Minibinder substitutions against Paenibacillus alvei transglycosylase

Target sequence: MNCTCNQCKHEFDIDVQSRVLFDDVEEMYFTCPKCSEHYRVTVSNTDIRKKIKQIQKATADGNVNRMKKLKKQVNKMVEDLKEEVKNHG

Starting binder: NFKYFLLFLKYADRLNPKELAEVMKQLLKEVKDKMDEVSLMVFKQKIKELESGKEDYSEEELKKISEFIADILIINMPDLFDDLDDDDDDENQ

A model of the two together, with the target as the first chain:
């Protein structure tokens, strides 16, 4: 047993799942098996996932300037997506 | 700065489970005060799973774990690279 539910204090092993929220937007999440409390891990879309792969390549190339530029782009995309997800539901 | 994050991104797909767990433990020390609680819960559990001594991890399972951790770090930590030294001319690349 690796984590304790914040809501009901049940101890459980995390089982991360994914679902499509809408369009190309995916949520990675897990739930407490006892009380069903929902824990969102990440939200992403196709463009964010592509940028993350570009960051990994820039890191392998040692290109720190490109890593930081791509990260700023991803930060903006993530903030915009969080707002879009909030407005959906 | 975030030396273990860079090592993780560059080498994670070449590490065995114990090596990956060790790199992730060092990485956790770099990031724990900047990461949200849910991400930390997942991060810590993955370290424990790798340390459990399971010897059946396929290369693809380890790659999926490392990609998942990288996604968490990059998506959920907006200041991840802020402490890295850089040149000021990166806008033209």
């Amino acid at each position: 047993m690796n984590c304790t539910c914040n809501q009901c204090k049940h101890e459980f092993d995390i089982d991360v799942q994914s679902r499509v929220l809408f369009d190309d937007v995916e949520e990675m999440y897990f739930t407490c098996p006892k009380c069903s409390e929902h824990y969102r891990v990440t939200v992403s879309n196709t463009d964010i996932r592509k940028k993350i792969k570009q960051i990994q390549k820039a890191t392998a190339d040692g290109n720190v300037n490109r890593m930081k530029k791509l990260k700023k782009q991803v930060n903006k995309m993530v903030e915009d997506l969080k707002e879009e997800v909030k407005n959906h539901g | 700065n975030f030396k273990y994050f860079l090592l993780f991104l560059k080498y994670a797909d070449r590490l065995n489970p114990k090596e990956l767990a060790e790199v992730m433990k060092q990485l956790l020390k770099e990031v724990k005060d900047k990461m949200d609680e849910v991400s930390l819960m997942v991060f810590k559990q993955k370290i424990k799973e790798l340390e459990s001594g399971k010897e059946d991890y396929s290369e693809e399972e380890l790659k999926k774990i490392s990609e998942f951790i990288a996604d968490i770090l990059i998506i959920n930590m907006p200041d991840l690279f802020d402490d890295l030294d850089d040149d000021d001319d990166d806008e033209n690349q």

All structures here were modeled, so every effect on binding is a prediction rather than a measurement.

1. I75V and D86G were made in the starting binder, the first reference. I75, in helix 4, packed against target T42, I48, I52 and V78, while loop residue D86 grazed target V64, N65 and K68. Predicted affinity was neither gained nor lost, and the reference stayed. Valine kept only T42 and V78, and glycine made no steady contact. This largely hydrophobic pocket apparently tolerated a shorter side chain.

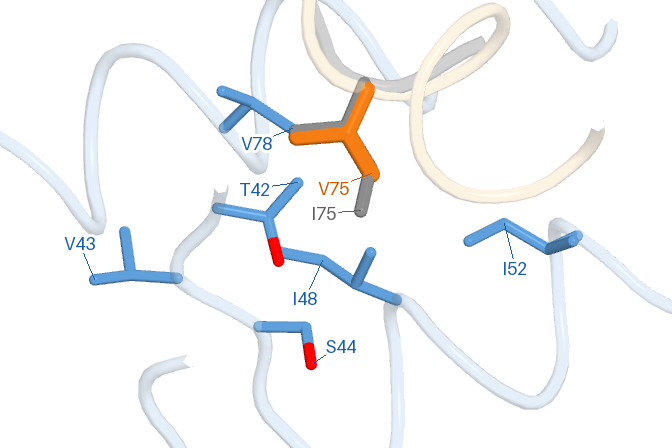
I75V (old side chain gray, new orange) with target T42, I48, I52 and V78 (blue). The close-ups each come from a single predicted structure, whose polar contacts are dashed; the discussion ignores those that don't recur across predictions.

2. L84V and D90N changed the binder's tail, where L84 rested on target V64 and D90 had no lasting contact. The predicted call was no difference. Neither new residue held onto the target, suggesting that the leucine contact was dispensable.

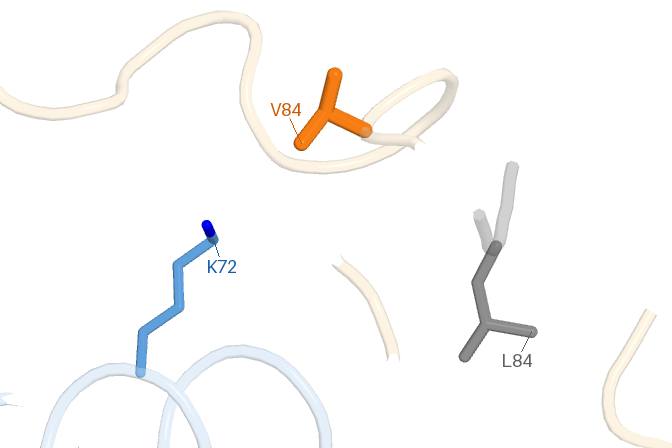
L84V, with the old binder laid onto the new pose, and target K72.

3. V38A and K48P fell in helix 3. V38 sat against target F30, Y39 and V41, and K48 against target N2. The mutant matched the reference in the prediction. Alanine kept the same partners, while proline lost N2. A methyl group seemed enough for the aromatic patch.

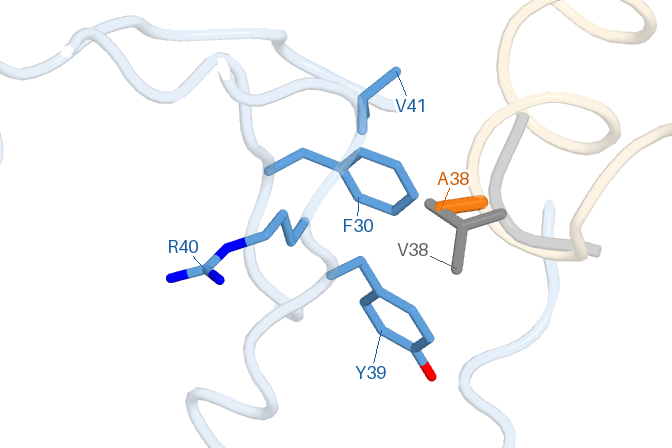
V38A with target F30, Y39 and V41.

4. V38A, again at target F30, Y39 and V41, was paired with E91D at a tail position lacking steady contacts. Affinity was expected to stay put. A38 again kept its partners, and D91 stayed free. In both alanine mutants, binder M41 reached target Y39, perhaps compensating for the lost bulk.

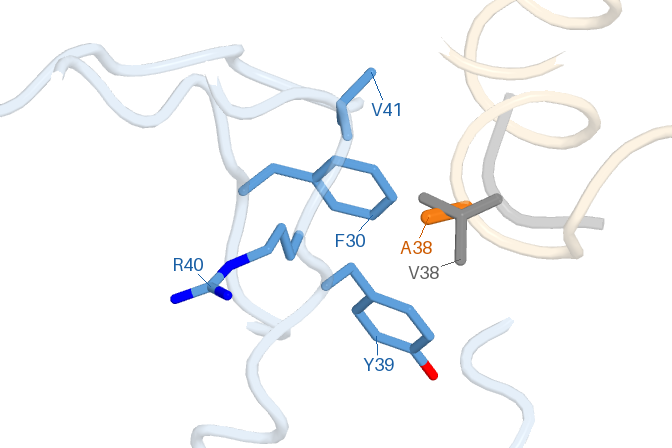
V38A with target F30, Y39, R40 and V41.

5. L9Q replaced a helix 1 leucine lying on target T59, and K48R replaced the lysine on target N2. Modeled affinity was essentially unchanged. Q9 still met T59, and R48 added packing and a hydrogen bond to the backbone of target M1. Such bonds at an exposed chain end may yield little because water competes for them.

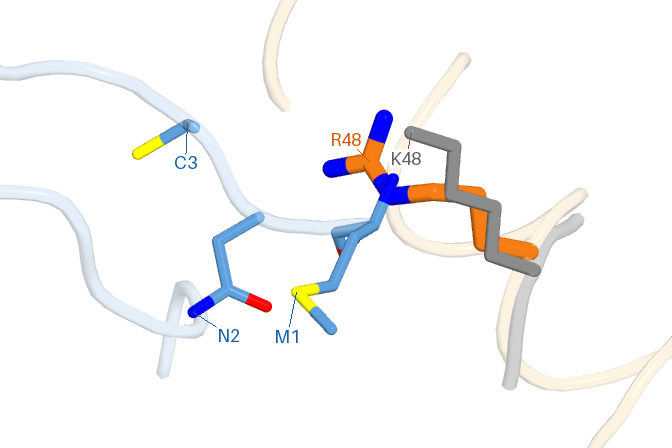
K48R with target M1, N2 and C3.

6. L6T and I72V shortened residues that touched target M67 and V41, respectively. The computed verdict was a tie. T6 only brushed target T59, and V72 brushed target V41 and T42. Neither original contact appeared essential.

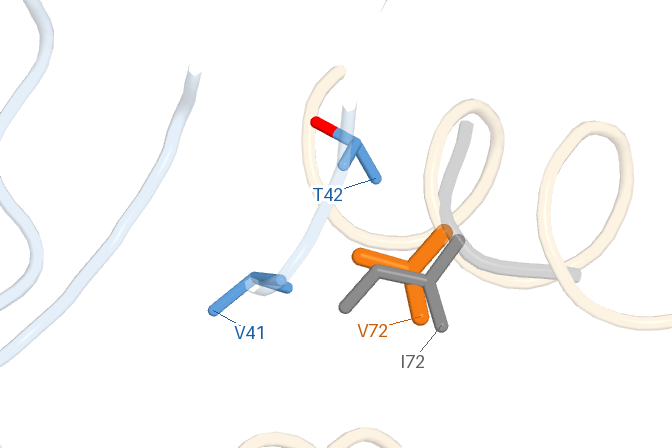
I72V with target V41 and T42.

7. F68L and A70T lay in helix 4, where F68 packed against target V16 and M28, and A70 scarcely reached target Q56. The mutant was predicted to outperform the reference and became the new one. L68 kept V16, T70 packed against Q56, and binder I74 gained target V74. Threonine may have filled a gap beside the polar glutamine, or leucine may have let the helix settle better, but neither substitution was tested alone.

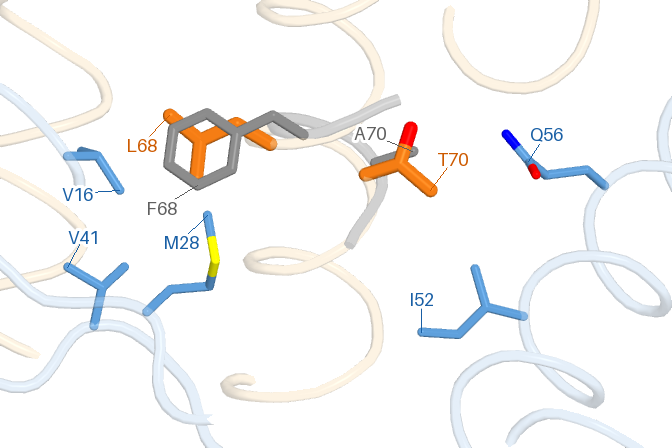
F68L and A70T with target V16, M28, V41, I52 and Q56.

8. Q45Y and D71N came next. Q45 packed against target D13 and I14 and hydrogen-bonded to the I14 backbone, while D71 skimmed target T42 and I52. Affinity was predicted to hold level, so mutant 7 remained the reference. Y45 lost the bond but spread onto target M1 and N2, possibly an even trade. N71 remained marginal.

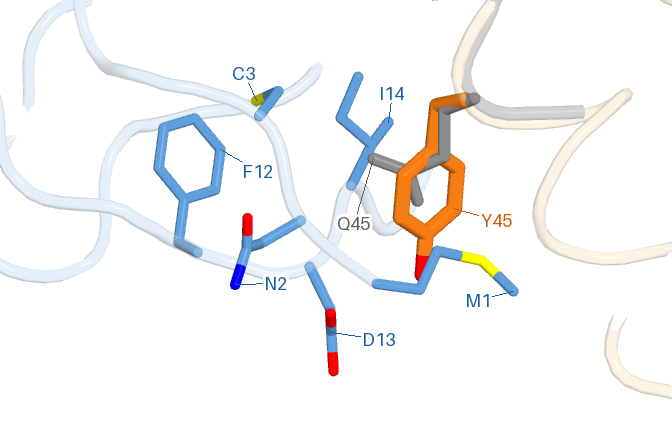
Q45Y with target M1, N2, D13 and I14.

9. F2W altered a loop residue resting on target K68, and E37N a helix 3 residue hydrogen-bonded to target N6. Predicted affinity neither rose nor fell. W2 had no stable contact and the shorter N37 hardly reached N6, suggesting that both interactions were peripheral.

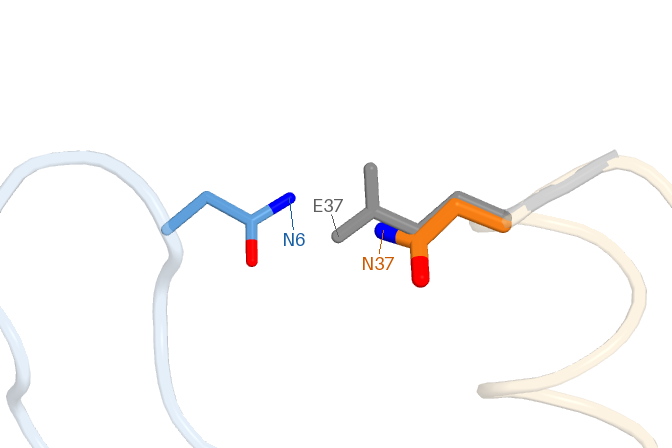
E37N with target N6.

10. E37T and K48V replaced the glutamate bonded to target N6 and the lysine now lying on target M1. The modeled call was no difference. T37 only grazed N6, while V48 kept M1, a contact that presumably needed no charge.

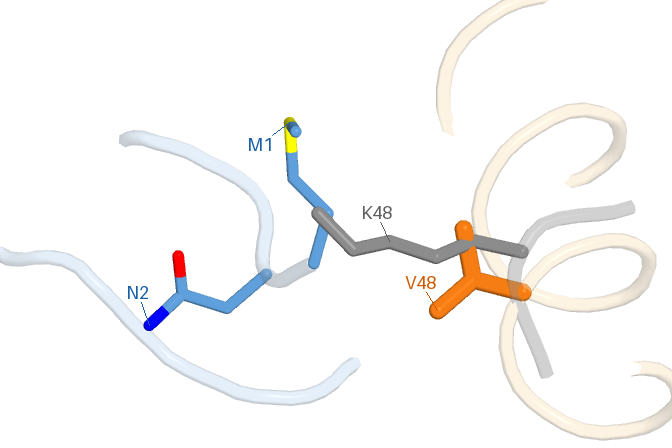
K48V with target M1 and N2.

11. E37D shortened the partner of target N6, and L73A trimmed a helix 4 residue that lightly touched target K71. The mutant underperformed the reference in the prediction and was dropped. Neither new residue kept a steady contact, and binder I74 lost target V74. Since mutants 9 and 10 had given up the N6 bond harmlessly, L73 may have supported helix 4, though aspartate's poor helix propensity could also have mattered.

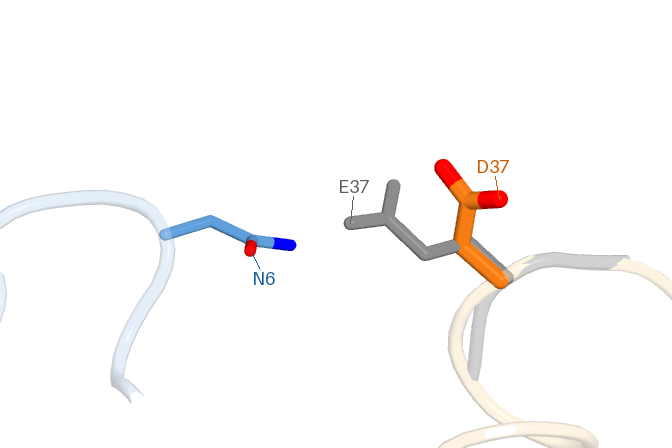
E37D with target N6.

12. M41R and E49Q were in helix 3, where M41 packed against target C3 and F30, and E49 brushed target I14. Affinity was expected to stay the same. R41 kept C3 and hydrogen-bonded to target N6 and the T4 backbone, while Q49 lost contact. Binder E37 and Q45 lost their hydrogen bonds, which may have canceled the gain.

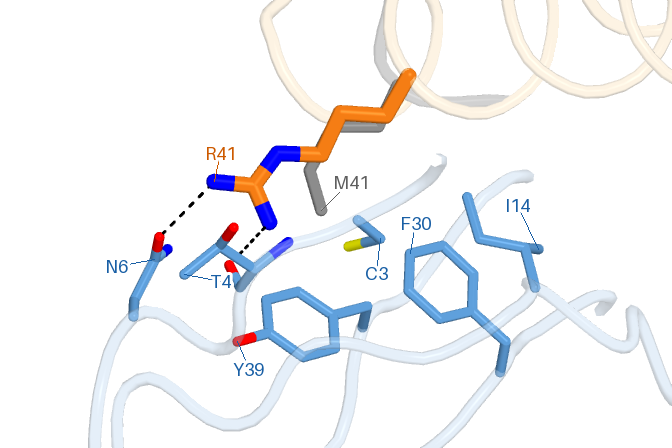
M41R with target C3, T4, N6 and F30.

13. E37W and L73F put aromatics in place of the glutamate bonded to target N6 and the leucine grazing target K71. No affinity was gained or lost in the model. W37 covered target C3, N6 and Y39, but binder M41 lost target F30, a possible offset. F73 made no lasting contact. Binder I74 again lost target V74, so that loss alone was unlikely to explain mutant 11.

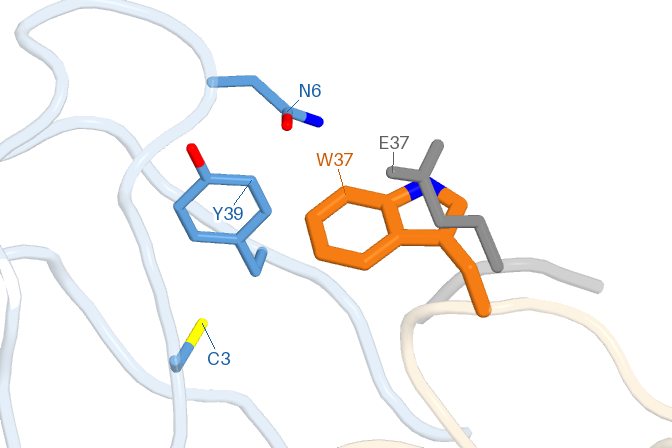
E37W with target C3, N6 and Y39.

14. V38I enlarged the valine on target F30, Y39 and V41, and Q45I replaced the glutamine that lay on target D13 and bonded to I14. The predicted call was a draw. I38 lost F30, and I45 packed against target C3 and I14. As with tyrosine, nonpolar packing apparently stood in for the hydrogen bond.

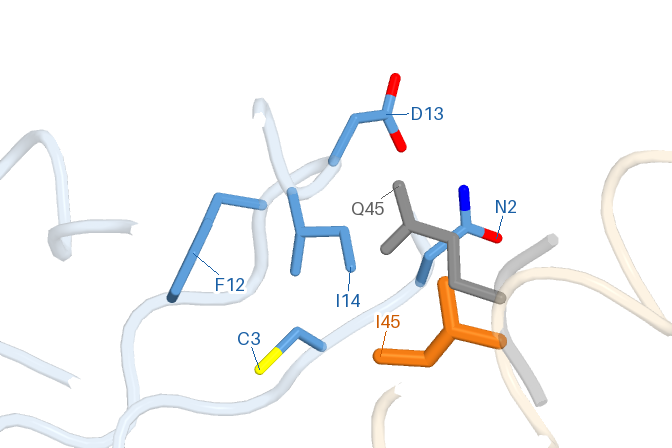
Q45I with target C3, D13 and I14.

15. V42F and N76L changed helices 3 and 4. V42 nestled against target I14, F30 and V41, and N76 hydrogen-bonded to the target V41 backbone. The mutant was predicted to fall short of the reference and was discarded. F42 touched target I14 and V16 but lost F30 and V41, while L76 lay on target T42 without the bond. The ring may have been too large, or leucine may have left a backbone group unpaired; the two were not separated.

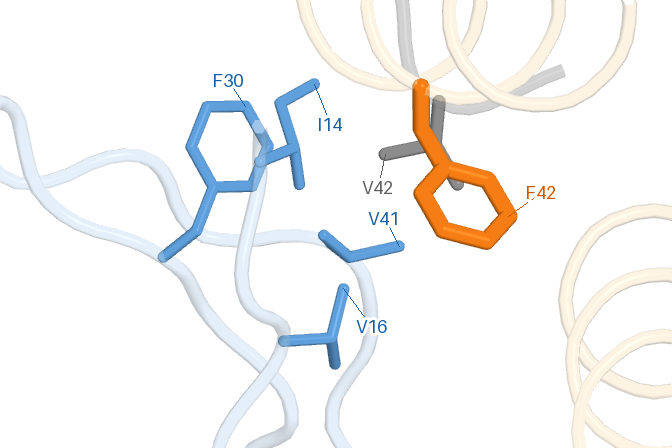
V42F with target I14, V16, F30 and V41.

16. K10A shortened a helix 1 lysine lying on target A60, and D89F replaced a tail aspartate with no steady contact. Affinity was predicted to increase, and this mutant became the reference. A10 packed against target T59 and A60, and F89 against target V64. Binder L6 gained target T59, and binder L9 a backbone hydrogen bond to target Q56. Alanine may have let helix 1 sit closer, and phenylalanine may have covered exposed hydrophobic surface, but the credit could not be divided.

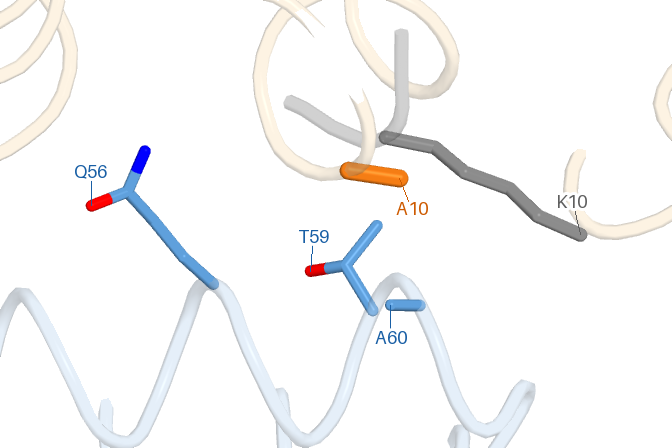
K10A with target Q56, T59 and A60.

17. M41A and K48R replaced the methionine on target C3 and the lysine now hydrogen-bonded to target N2. Computed affinity was about level, and the reference stayed. A41 only skimmed target N2, C3 and I14, while R48 preserved the bond. The methionine's bulk seemed to matter little.

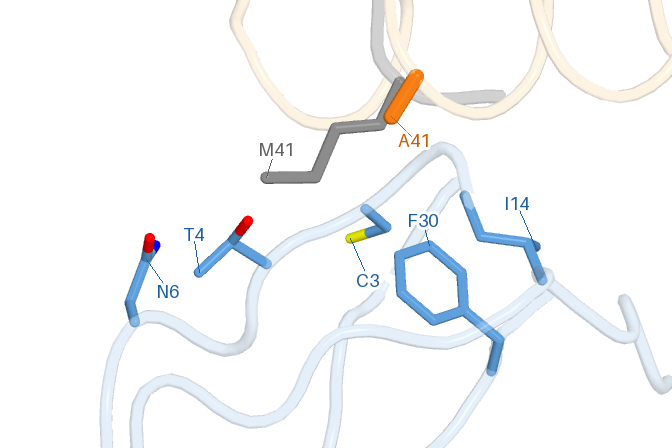
M41A with target C3, I14 and F30.

18. K48R, again at target N2, was combined with D71R, whose aspartate grazed target T42 and I52. The predicted call was no difference. R48 shifted to target M1. R71 formed a salt bridge with target E26 and packed against target M28 and R49, but repulsion from the positive R49 may have offset this.

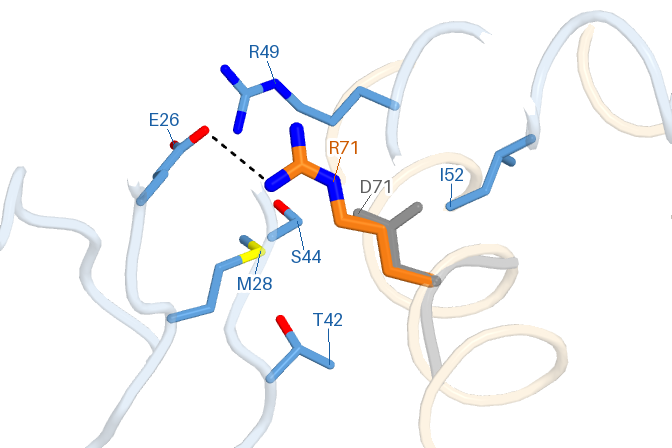
D71R with target E26, M28 and R49.

The best design was mutant 16, which carried F68L, A70T, K10A and D89F. It was predicted to bind far better than the starting binder, with a confidently modeled interface.

Final binder: NFKYFLLFLAYADRLNPKELAEVMKQLLKEVKDKMDEVSLMVFKQKIKELESGKEDYSEEELKKISELITDILIINMPDLFDDLDDDDFDENQ

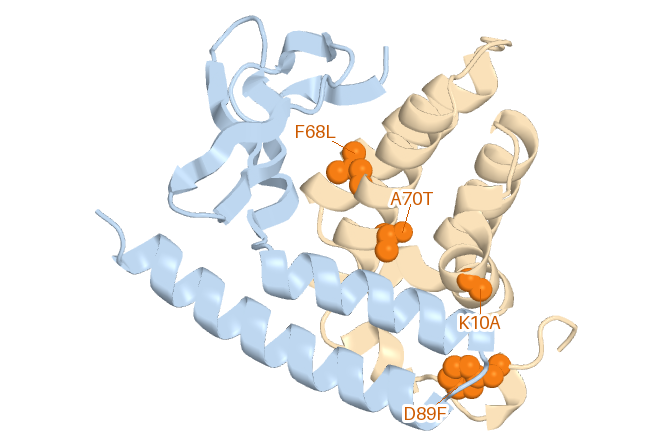
The final complex, with the target pale blue, the binder pale orange and the changed side chains as orange spheres.

Overall, the predictions favored a largely hydrophobic interface spanning the target's strands and helices. On the strands, binder V38, V42, L68 and I72 covered target I14, V16, M28, F30, Y39 and V41, and binder N76 bonded to the V41 backbone. On the helices, binder I74, I75 and F81 covered target I48, I52, I55, M67, V74 and V78, while the binder backbone at 74, 77 and 78 bonded to target K71 and N75. Aliphatic side chains suited 38, 72 and 75, with some freedom in size.

The predicted gains came in pairs: leucine at 68 with threonine at 70 beside target Q56, and alanine at 10 against target T59 and A60 with phenylalanine at 89 on target V64. The models argued against combining a bulky residue at 42 with loss of the N76 bond, and against pairing E37D with L73A. Binder positions 41, 45 and 48 accepted varied chemistry, and extra polar contacts near the target's N terminus, or a salt bridge beside a like charge, brought no predicted benefit.